The target is the bacterial flagellar protein FlgN.

Target sequence: MKNQLRNFIEILKLELDDLQEDIHTLKKICDHKLKDGLITNYVHMENMALYENELHAINSFRDILNETTLEGFESLDKLMHHIDENFKIAMKSCGYAKAGHICIERKMLKVAKYVKGE

Starting nanobody, numbered sequentially along the chain: QVQLVESVGGLVQPGDSLRLSCAASGPTFSIATMAWFRQVPGKEREFVSHITFFGSIAYADSVEGRFTISRDSAKRTVYLQMNTLAPEDTAAYYCAASDSYGSDRIDENEIDSWGQGTLVTVSS

Backbone model:
Amino acid sequence: MKNQLRNFIEILKLELDDLQEDIHTLKKICDHKLKDGLITNYVHMENMALYENELHAINSFRDILNETTLEGFESLDKLMHHIDENFKIAMKSCGYAKAGHICIERKMLKVAKYVKGE
Amino acid sequence: QVQLVESVGGLVQPGDSLRLSCAASGPTFSIATMAWFRQVPGKEREFVSHITFFGSIAYADSVEGRFTISRDSAKRTVYLQMNTLAPEDTAAYYCAASDSYGSDRIDENEIDSWGQGTLVTVSS
């Protein structure tokens, strides 16, 4: 149980790192498209704002993971609900996009499936 | 794989209510997206509702407001409460599970496990 919860957090942090790297790559592609004249300044600005919002959401979620004490959780399922509820609160207060939340929930479920013995 | 067994359906009158349940087993039931689909003989299977692990719910337009999906993780059961039933609701109802964490509405192609189906007949 405690190893499962610890493994879940550690692996999830790696998935968040990959997600952040993917977003940084998208920003570089977006910059190149503007430079090459493939998108307008308006489209570039809108996409960059979305990417920055997503990066802020990921960092907020990482803070939640770092601040969560694993002792006292009876199951991985309860830990996941706790983390998600805290992130929902952060989303409302900070205005993070729903798409970013869905992506993070998807990562949680992917990692949970792995650590449960899939 | 999640193994799924639906409750017995039934024959009801228009305006009646019926509650379907689906007992699930398997190591990943708690985190799976659970769904209900239905099929009128001779037609393609269609989406009815889903509920995700984190509680997001979707309904087909034709049942929204009349049907309610819920789950009880302790009993490993997903429910479909069907109110204000009409003859067009007559179909075989299938419980379904997916490991995919989806968009607004789970697609039939994303389903990993199906129940055997149970017949609901609303008299005309």

Nothing here was measured: the structures and their effects on binding are all computer predictions.

## Thr28Tyr and Phe54Trp

The Thr28Tyr/Phe54Trp variant was predicted to be a far weaker binder than the starting sequence. In the nanobody, Thr28 of CDR1 had rested against FlgN's Glu118, and Phe54 of CDR2 against its Met80, Asp84, Glu105, Met108 and Leu109. Tryptophan may have been too bulky for that site, but the variant had no reliable pose to inspect.

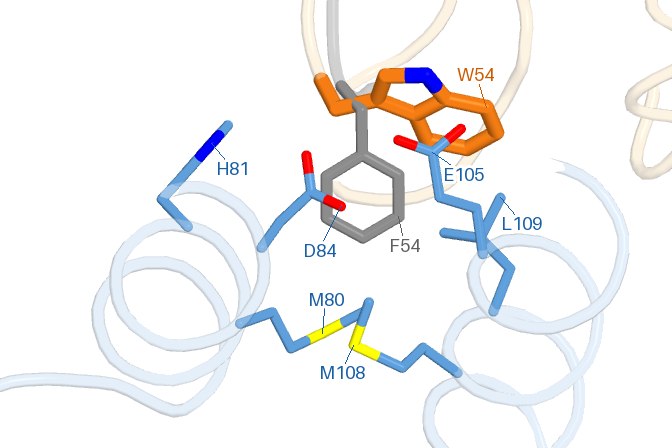
Phe54Trp overlaid on the parent pose, with the old side chain gray, the new one orange and target residues, including Met80, Met108 and Leu109, blue. These views use one predicted model apiece and draw its polar contacts as dashes; a bond that most other predictions lack is treated as absent in the text.

## Phe54Arg and Tyr101Trp

With Phe54Arg and Tyr101Trp, the nanobody was expected to grip FlgN far more loosely than the parent sequence. Tyr101 in CDR3 had lain against the target's Arg106 and Leu109, with a backbone hydrogen bond to Arg106. Enlarging that ring or putting a charge in Phe54's partly greasy site could explain why no convincing complex emerged.

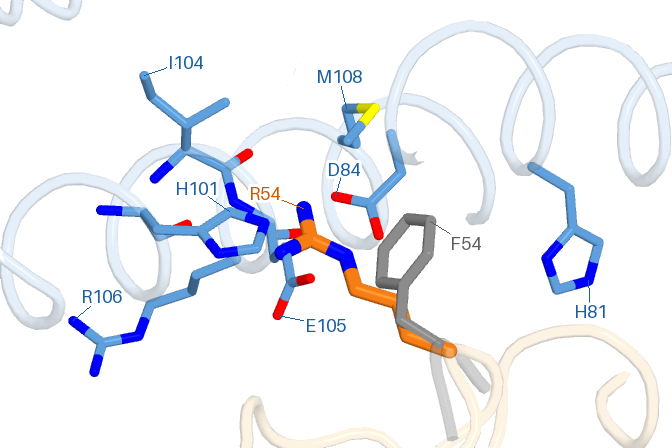
Phe54Arg overlaid on the parent pose, near target Asp84, Glu105 and Met108.

## Ile31Lys and Asp99Ser

Following Ile31Lys and Asp99Ser, predicted binding was sharply reduced. The binder's Ile31 had nestled among FlgN's Leu109, Ala112, Lys113 and Lys116, while its Asp99 formed a salt bridge to Lys113. Adding a positive charge and removing a negative one probably suited this lysine-rich patch poorly.

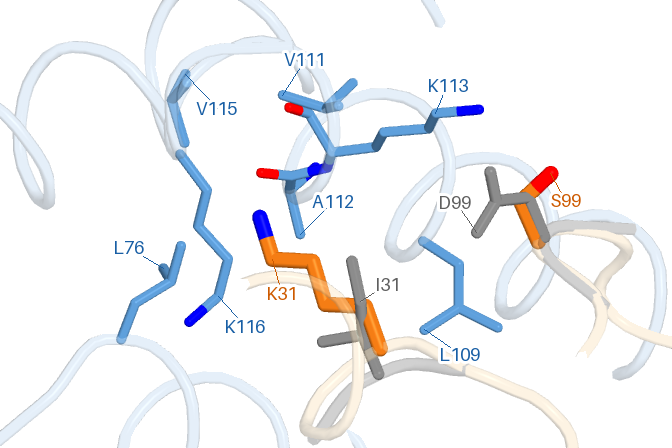
Ile31Lys and Asp99Ser overlaid on the parent pose, near target Leu109, Lys113 and Lys116.

## Ser100Glu and Asp107Ser

The Ser100Glu/Asp107Ser variant was modelled as a stronger binder than the parent sequence. Neither CDR3 position held a consistent contact with FlgN, before or after. The binder's Thr28 newly touched the target's Lys113, but the contacts offered no direct explanation for the gain. Both mutations were carried forward.

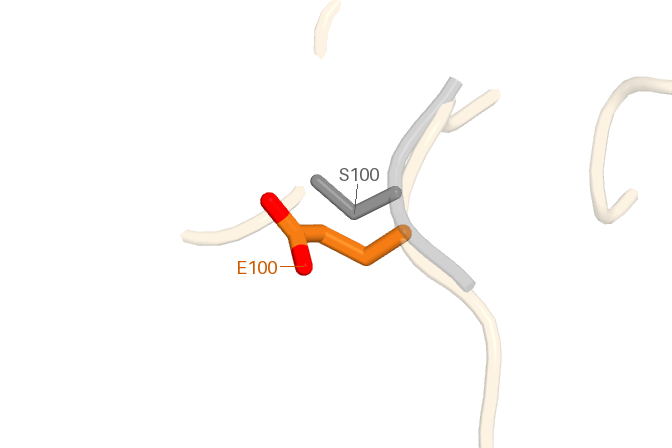
Ser100Glu, with no target residue near enough to show.

## Ile31Met and Phe54His

Once Ile31Met and Phe54His were made, the computed grip was far looser than that of the new parent sequence. Methionine replaced a compact, branched side chain beside the target's Ala112, and histidine brought a smaller, more polar ring to its Met80 and Met108. Either could have disturbed the hydrophobic fit.

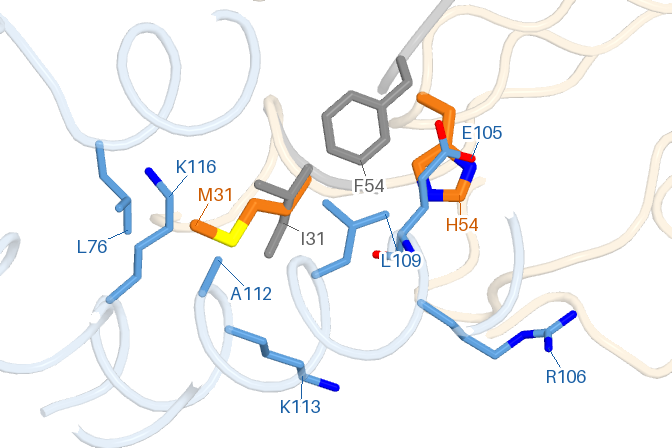
Phe54His and Ile31Met overlaid on the parent pose, near target Glu105, Leu109 and Ala112.

## Phe54Leu and Ser103Leu

After Phe54Leu and Ser103Leu, modelled binding fell steeply. Ser103 in CDR3 had only grazed FlgN's Lys98 and Ile102, whereas the binder's Phe54 was well surrounded. Leucine is hydrophobic but lacks a broad, flat ring, which may have mattered at position 54, though the two effects could not be separated.

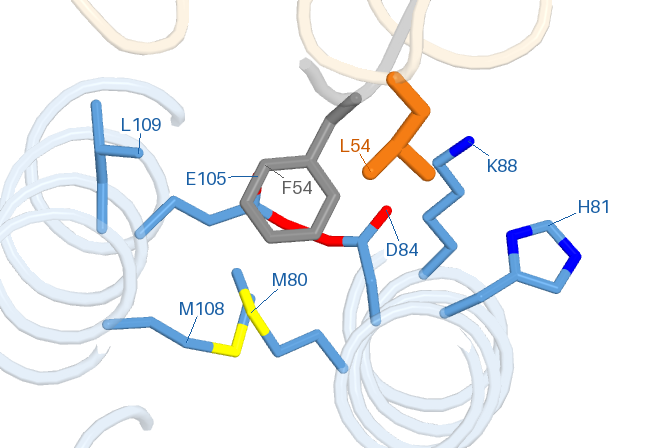
Phe54Leu among target Met80, His81, Met108 and Leu109.

## Phe53Asn and Tyr101Asp

The Phe53Asn/Tyr101Asp variant was a far weaker predicted binder than the parent sequence. Phe53 in CDR2 had pressed against FlgN's Asp77, Met80, His81 and Leu109, and in this parent the binder's Tyr101 also hydrogen-bonded to the target's Glu105. Trading both rings for short, polar side chains probably removed too much packing surface.

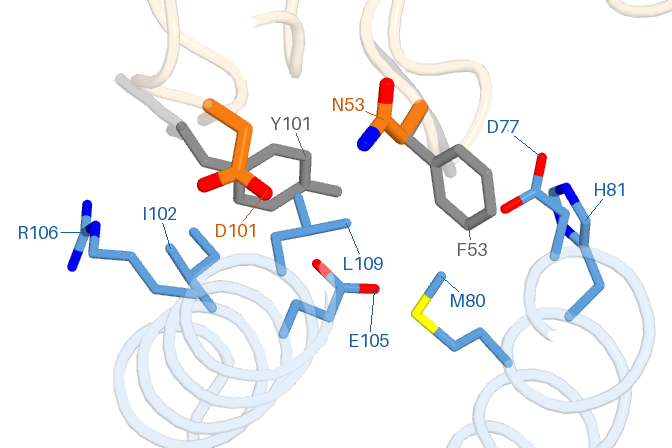
Phe53Asn and Tyr101Asp overlaid on the parent pose, near target Met80, Arg106 and Leu109.

## Ser30Asp and Phe54Leu

With Ser30Asp and Phe54Leu in place, the binder was expected to hold FlgN much more loosely. Ser30 in CDR1 had hydrogen-bonded to the target's Asp77. An aspartate there could repel that partner, adding to any cost of losing the Phe54 ring.

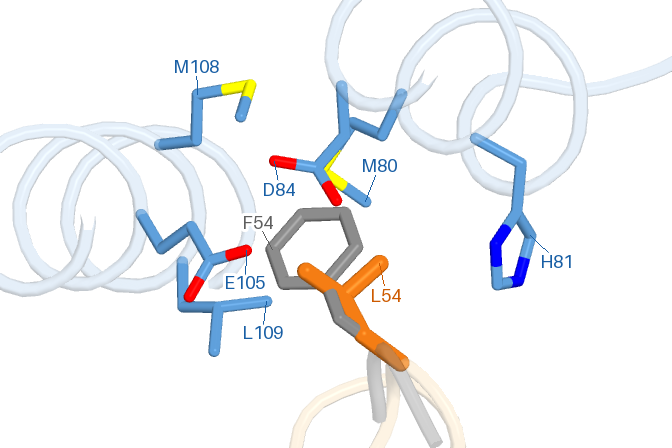
Phe54Leu overlaid on the parent pose, near target Met80, Asp84 and Met108.

## Phe54Ile and Tyr101Phe

Following Phe54Ile and Tyr101Phe, computed binding was greatly reduced. The nanobody lost the tyrosine hydroxyl, its likely link to FlgN's Glu105, along with the ring that met FlgN's Met80 and Met108. Even these fairly conservative swaps left no trustworthy pose, suggesting that hydrophobicity alone was not enough.

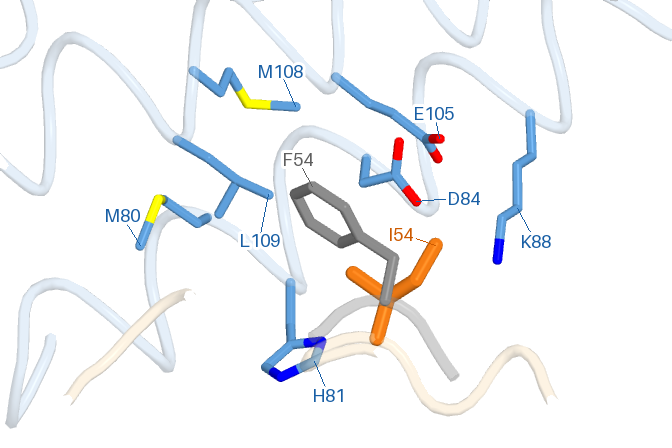
Phe54Ile overlaid on the parent pose, near target Met80, Glu105 and Met108.

## Ile31Thr and Gly102Ile

The Ile31Thr/Gly102Ile variant was predicted to bind far more weakly than the parent sequence. Threonine offered less nonpolar surface to the target's Leu109 and Ala112. Isoleucine added bulk in CDR3, where glycine had just brushed the target's Ile102 and Arg106. With no dependable pose, the cause remained open.

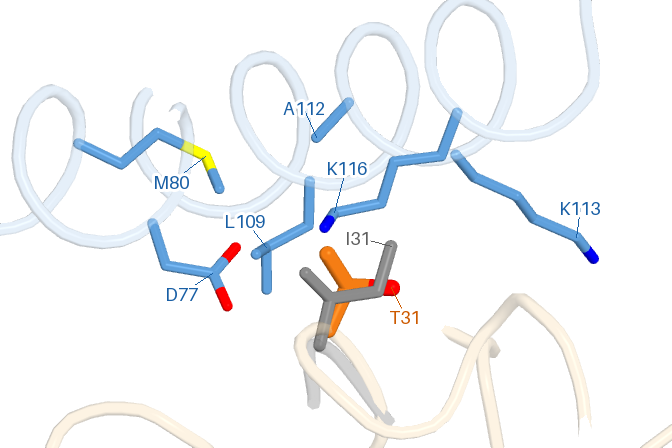
Ile31Thr overlaid on the parent pose, near target Leu109, Ala112 and Lys113.

## Phe54Leu and Gly102Arg

Once Phe54Leu and Gly102Arg were introduced, the modelled grip became far looser. The binder again lost its ring at position 54, and its new arginine may have been repelled by FlgN's Arg106. Phe54Leu had now fared badly with three different partners, which cast suspicion on it without isolating it.

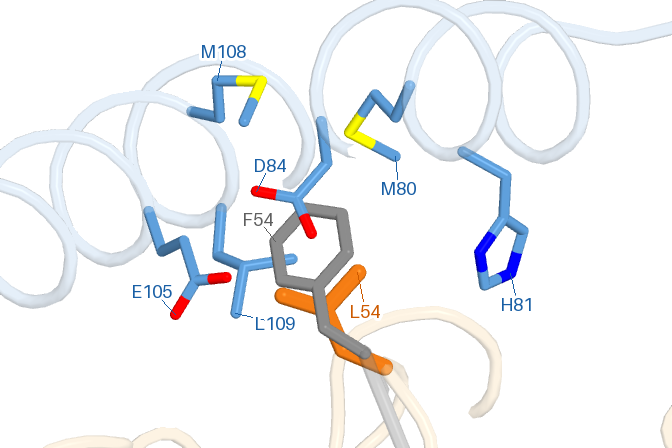
Phe54Leu overlaid on the parent pose, near target His81, Met108 and Leu109.

## Tyr101Asp and Ser103Gly

After Tyr101Asp and Ser103Gly, predicted binding was reduced. The binder's Asp101 formed a salt bridge with FlgN's Arg106 but gave up tyrosine's contacts with Glu105 and Leu109. Its Gly103 only skimmed Arg106, and its Thr28 lost touch with the target's Lys113. The new charge pair apparently did not repay those losses. The steeper drop with Phe53Asn/Tyr101Asp also hinted that Phe53 mattered.

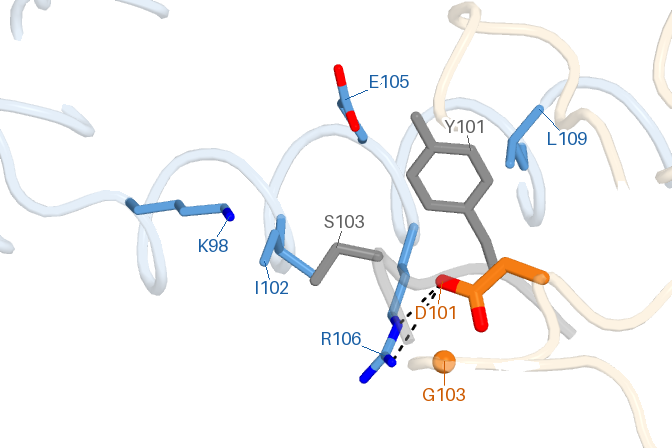
Tyr101Asp and Ser103Gly beside target Glu105, Arg106 and Leu109.

## Asp99Ser and Tyr101Trp

The Asp99Ser/Tyr101Trp variant was computed to be a much weaker binder than the parent sequence. Serine could not keep the salt bridge to FlgN's Lys113, and tryptophan may not have matched tyrosine's fit against FlgN's Glu105 and Arg106. Each mutation had already appeared in another poor variant.

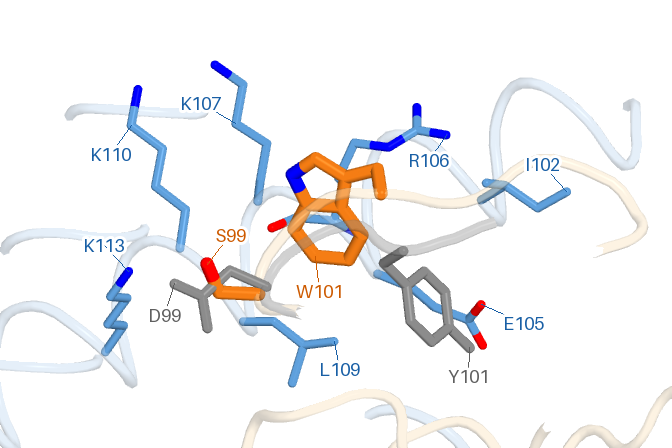
Tyr101Trp and Asp99Ser overlaid on the parent pose, near target Glu105, Arg106 and Lys113.

## Phe53Trp and Gly102Trp

With Phe53Trp and Gly102Trp, the nanobody's expected hold on FlgN was far looser. One tryptophan enlarged the ring against the target's Met80 and His81, while the other replaced a flexible glycine at the interface edge. Crowding at either site was plausible, but the complex was too uncertain to tell.

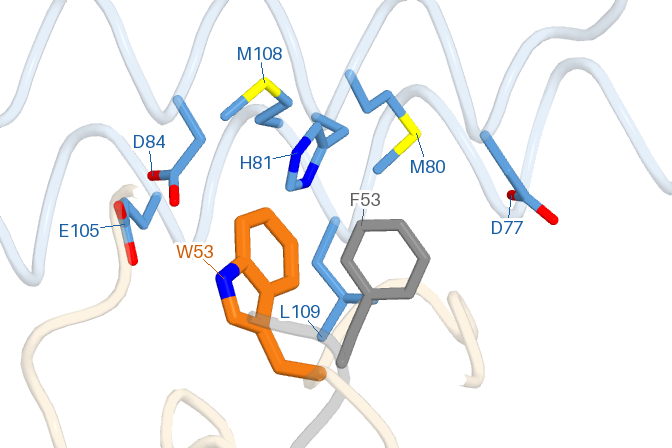
Phe53Trp beside target Asp77, Met80, His81 and Leu109.

## Ala32Tyr and Ser103Val

Following Ala32Tyr and Ser103Val, predicted binding was enhanced. Ala32 in CDR1 had made no lasting contact, and tyrosine just reached FlgN's Lys113. Valine lost serine's faint contacts with the target's Lys98 and Ile102. These small differences did not readily explain the improvement. Both mutations joined the parent sequence.

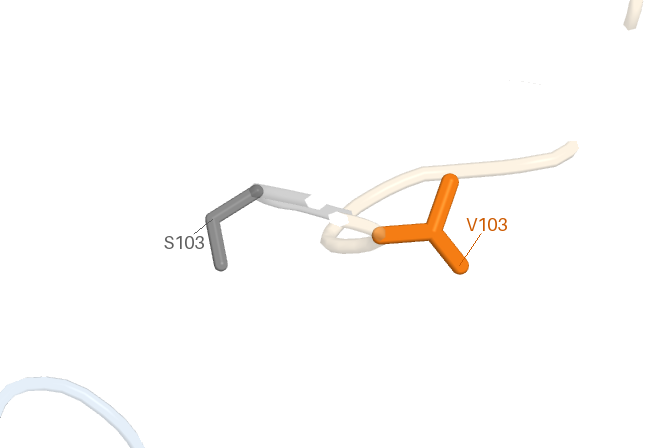
Ser103Val, with the previous binder overlaid on the new pose and no target residue close enough to draw.

## Phe53His and Phe54Arg

The Phe53His/Phe54Arg variant was modelled as a far weaker binder than the updated parent sequence. Together, the two phenylalanines had covered FlgN's Met80, Met108 and Leu109. Polar and charged replacements were probably a poor match for that oily surface.

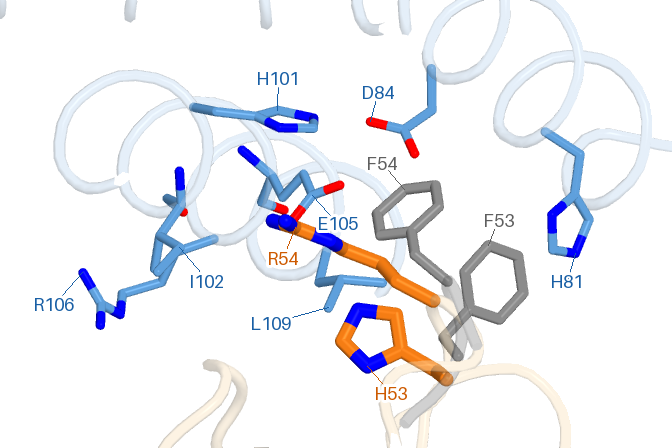
Phe54Arg and Phe53His overlaid on the parent pose, near target His81, Glu105 and Leu109.

## Ser30Thr and Phe53Leu

Once Ser30Thr and Phe53Leu were made, the predicted grip loosened drastically. Threonine kept a hydroxyl for the target's Asp77 but added a methyl group, and leucine removed the ring beside its Met80 and His81. Shape may therefore have mattered at one or both positions.

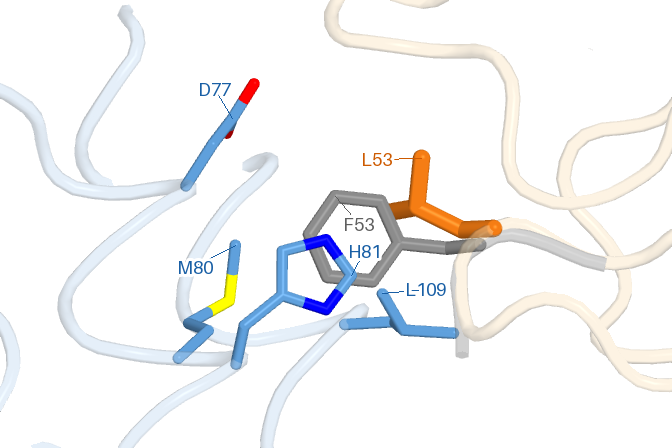
Phe53Leu overlaid on the parent pose, near target Asp77, Met80, His81 and Leu109.

## Ser56Arg and Gly102Ile

After Ser56Arg and Gly102Ile, computed binding improved, and both were kept. Ser56 in CDR2 had no stable partner, but arginine formed a salt bridge with FlgN's Glu105, hydrogen-bonded to its His101 and leaned on its Ile102, despite the like charge of its Lys98 nearby. The binder's own Ile102 made no consistent contact, so arginine seemed the likelier contributor, though it was never tested alone.

The pose also shifted. The binder's Ser30 switched its hydrogen bond from FlgN's Asp77 to Glu118, and its Ile31 left the target's Leu109 and Ala112. Its Tyr32 and Asp99 settled against the target's Leu109 and Lys113, respectively.

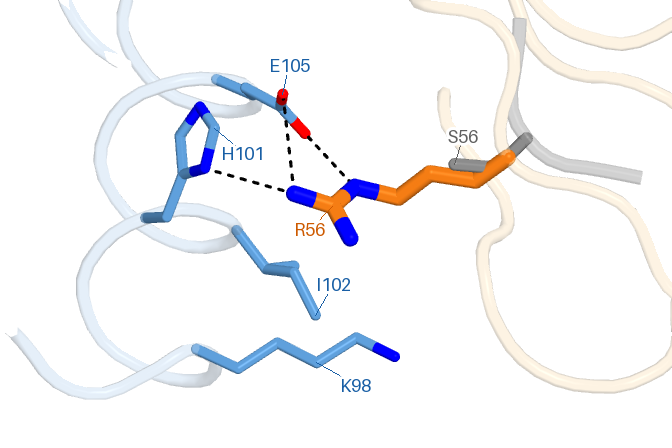
Ser56Arg beside target Lys98, His101, Ile102 and Glu105.

## What FlgN wants from a binder

The best design combined Ala32Tyr, Ser56Arg, Ser100Glu, Gly102Ile, Ser103Val and Asp107Ser. It was predicted to bind far better than the starting nanobody, with a confidently modelled interface.

Final sequence: QVQLVESVGGLVQPGDSLRLSCAASGPTFSIYTMAWFRQVPGKEREFVSHITFFGRIAYADSVEGRFTISRDSAKRTVYLQMNTLAPEDTAAYYCAASDEYIVDRISENEIDSWGQGTLVTVSS

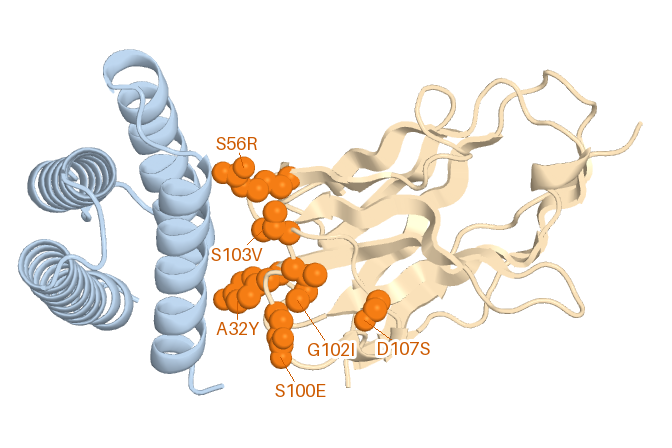
The final complex, with FlgN pale blue, the nanobody pale orange and the mutated side chains as orange spheres.

The predictions favored phenylalanines at binder positions 53 and 54, covering the helical surface around FlgN's Met80, His81, Met108 and Leu109. Around that core, they favored a tyrosine at 101 to pack against the target's Arg106 and Leu109 and hydrogen-bond to its Glu105, an acidic residue at 99 for its Lys113, and a small hydrogen-bonding serine at 30.

Every variant that altered one of those positions or the binder's Ile31 lost ground, although paired mutations left individual blame uncertain. The changes to avoid appeared to be larger, aliphatic or polar replacements for the phenylalanines, and loss of the tyrosine or the Lys113 salt bridge.

Predicted gains all came from positions that had made little or no contact. In the final binder, these included an aromatic Tyr32 against FlgN's Leu109 and Lys113, a small hydrophobic Val103 against its Ile102, and a long, positive Arg56 reaching its Glu105. The predictions thus favored keeping the aromatic core intact and building outward from its rim.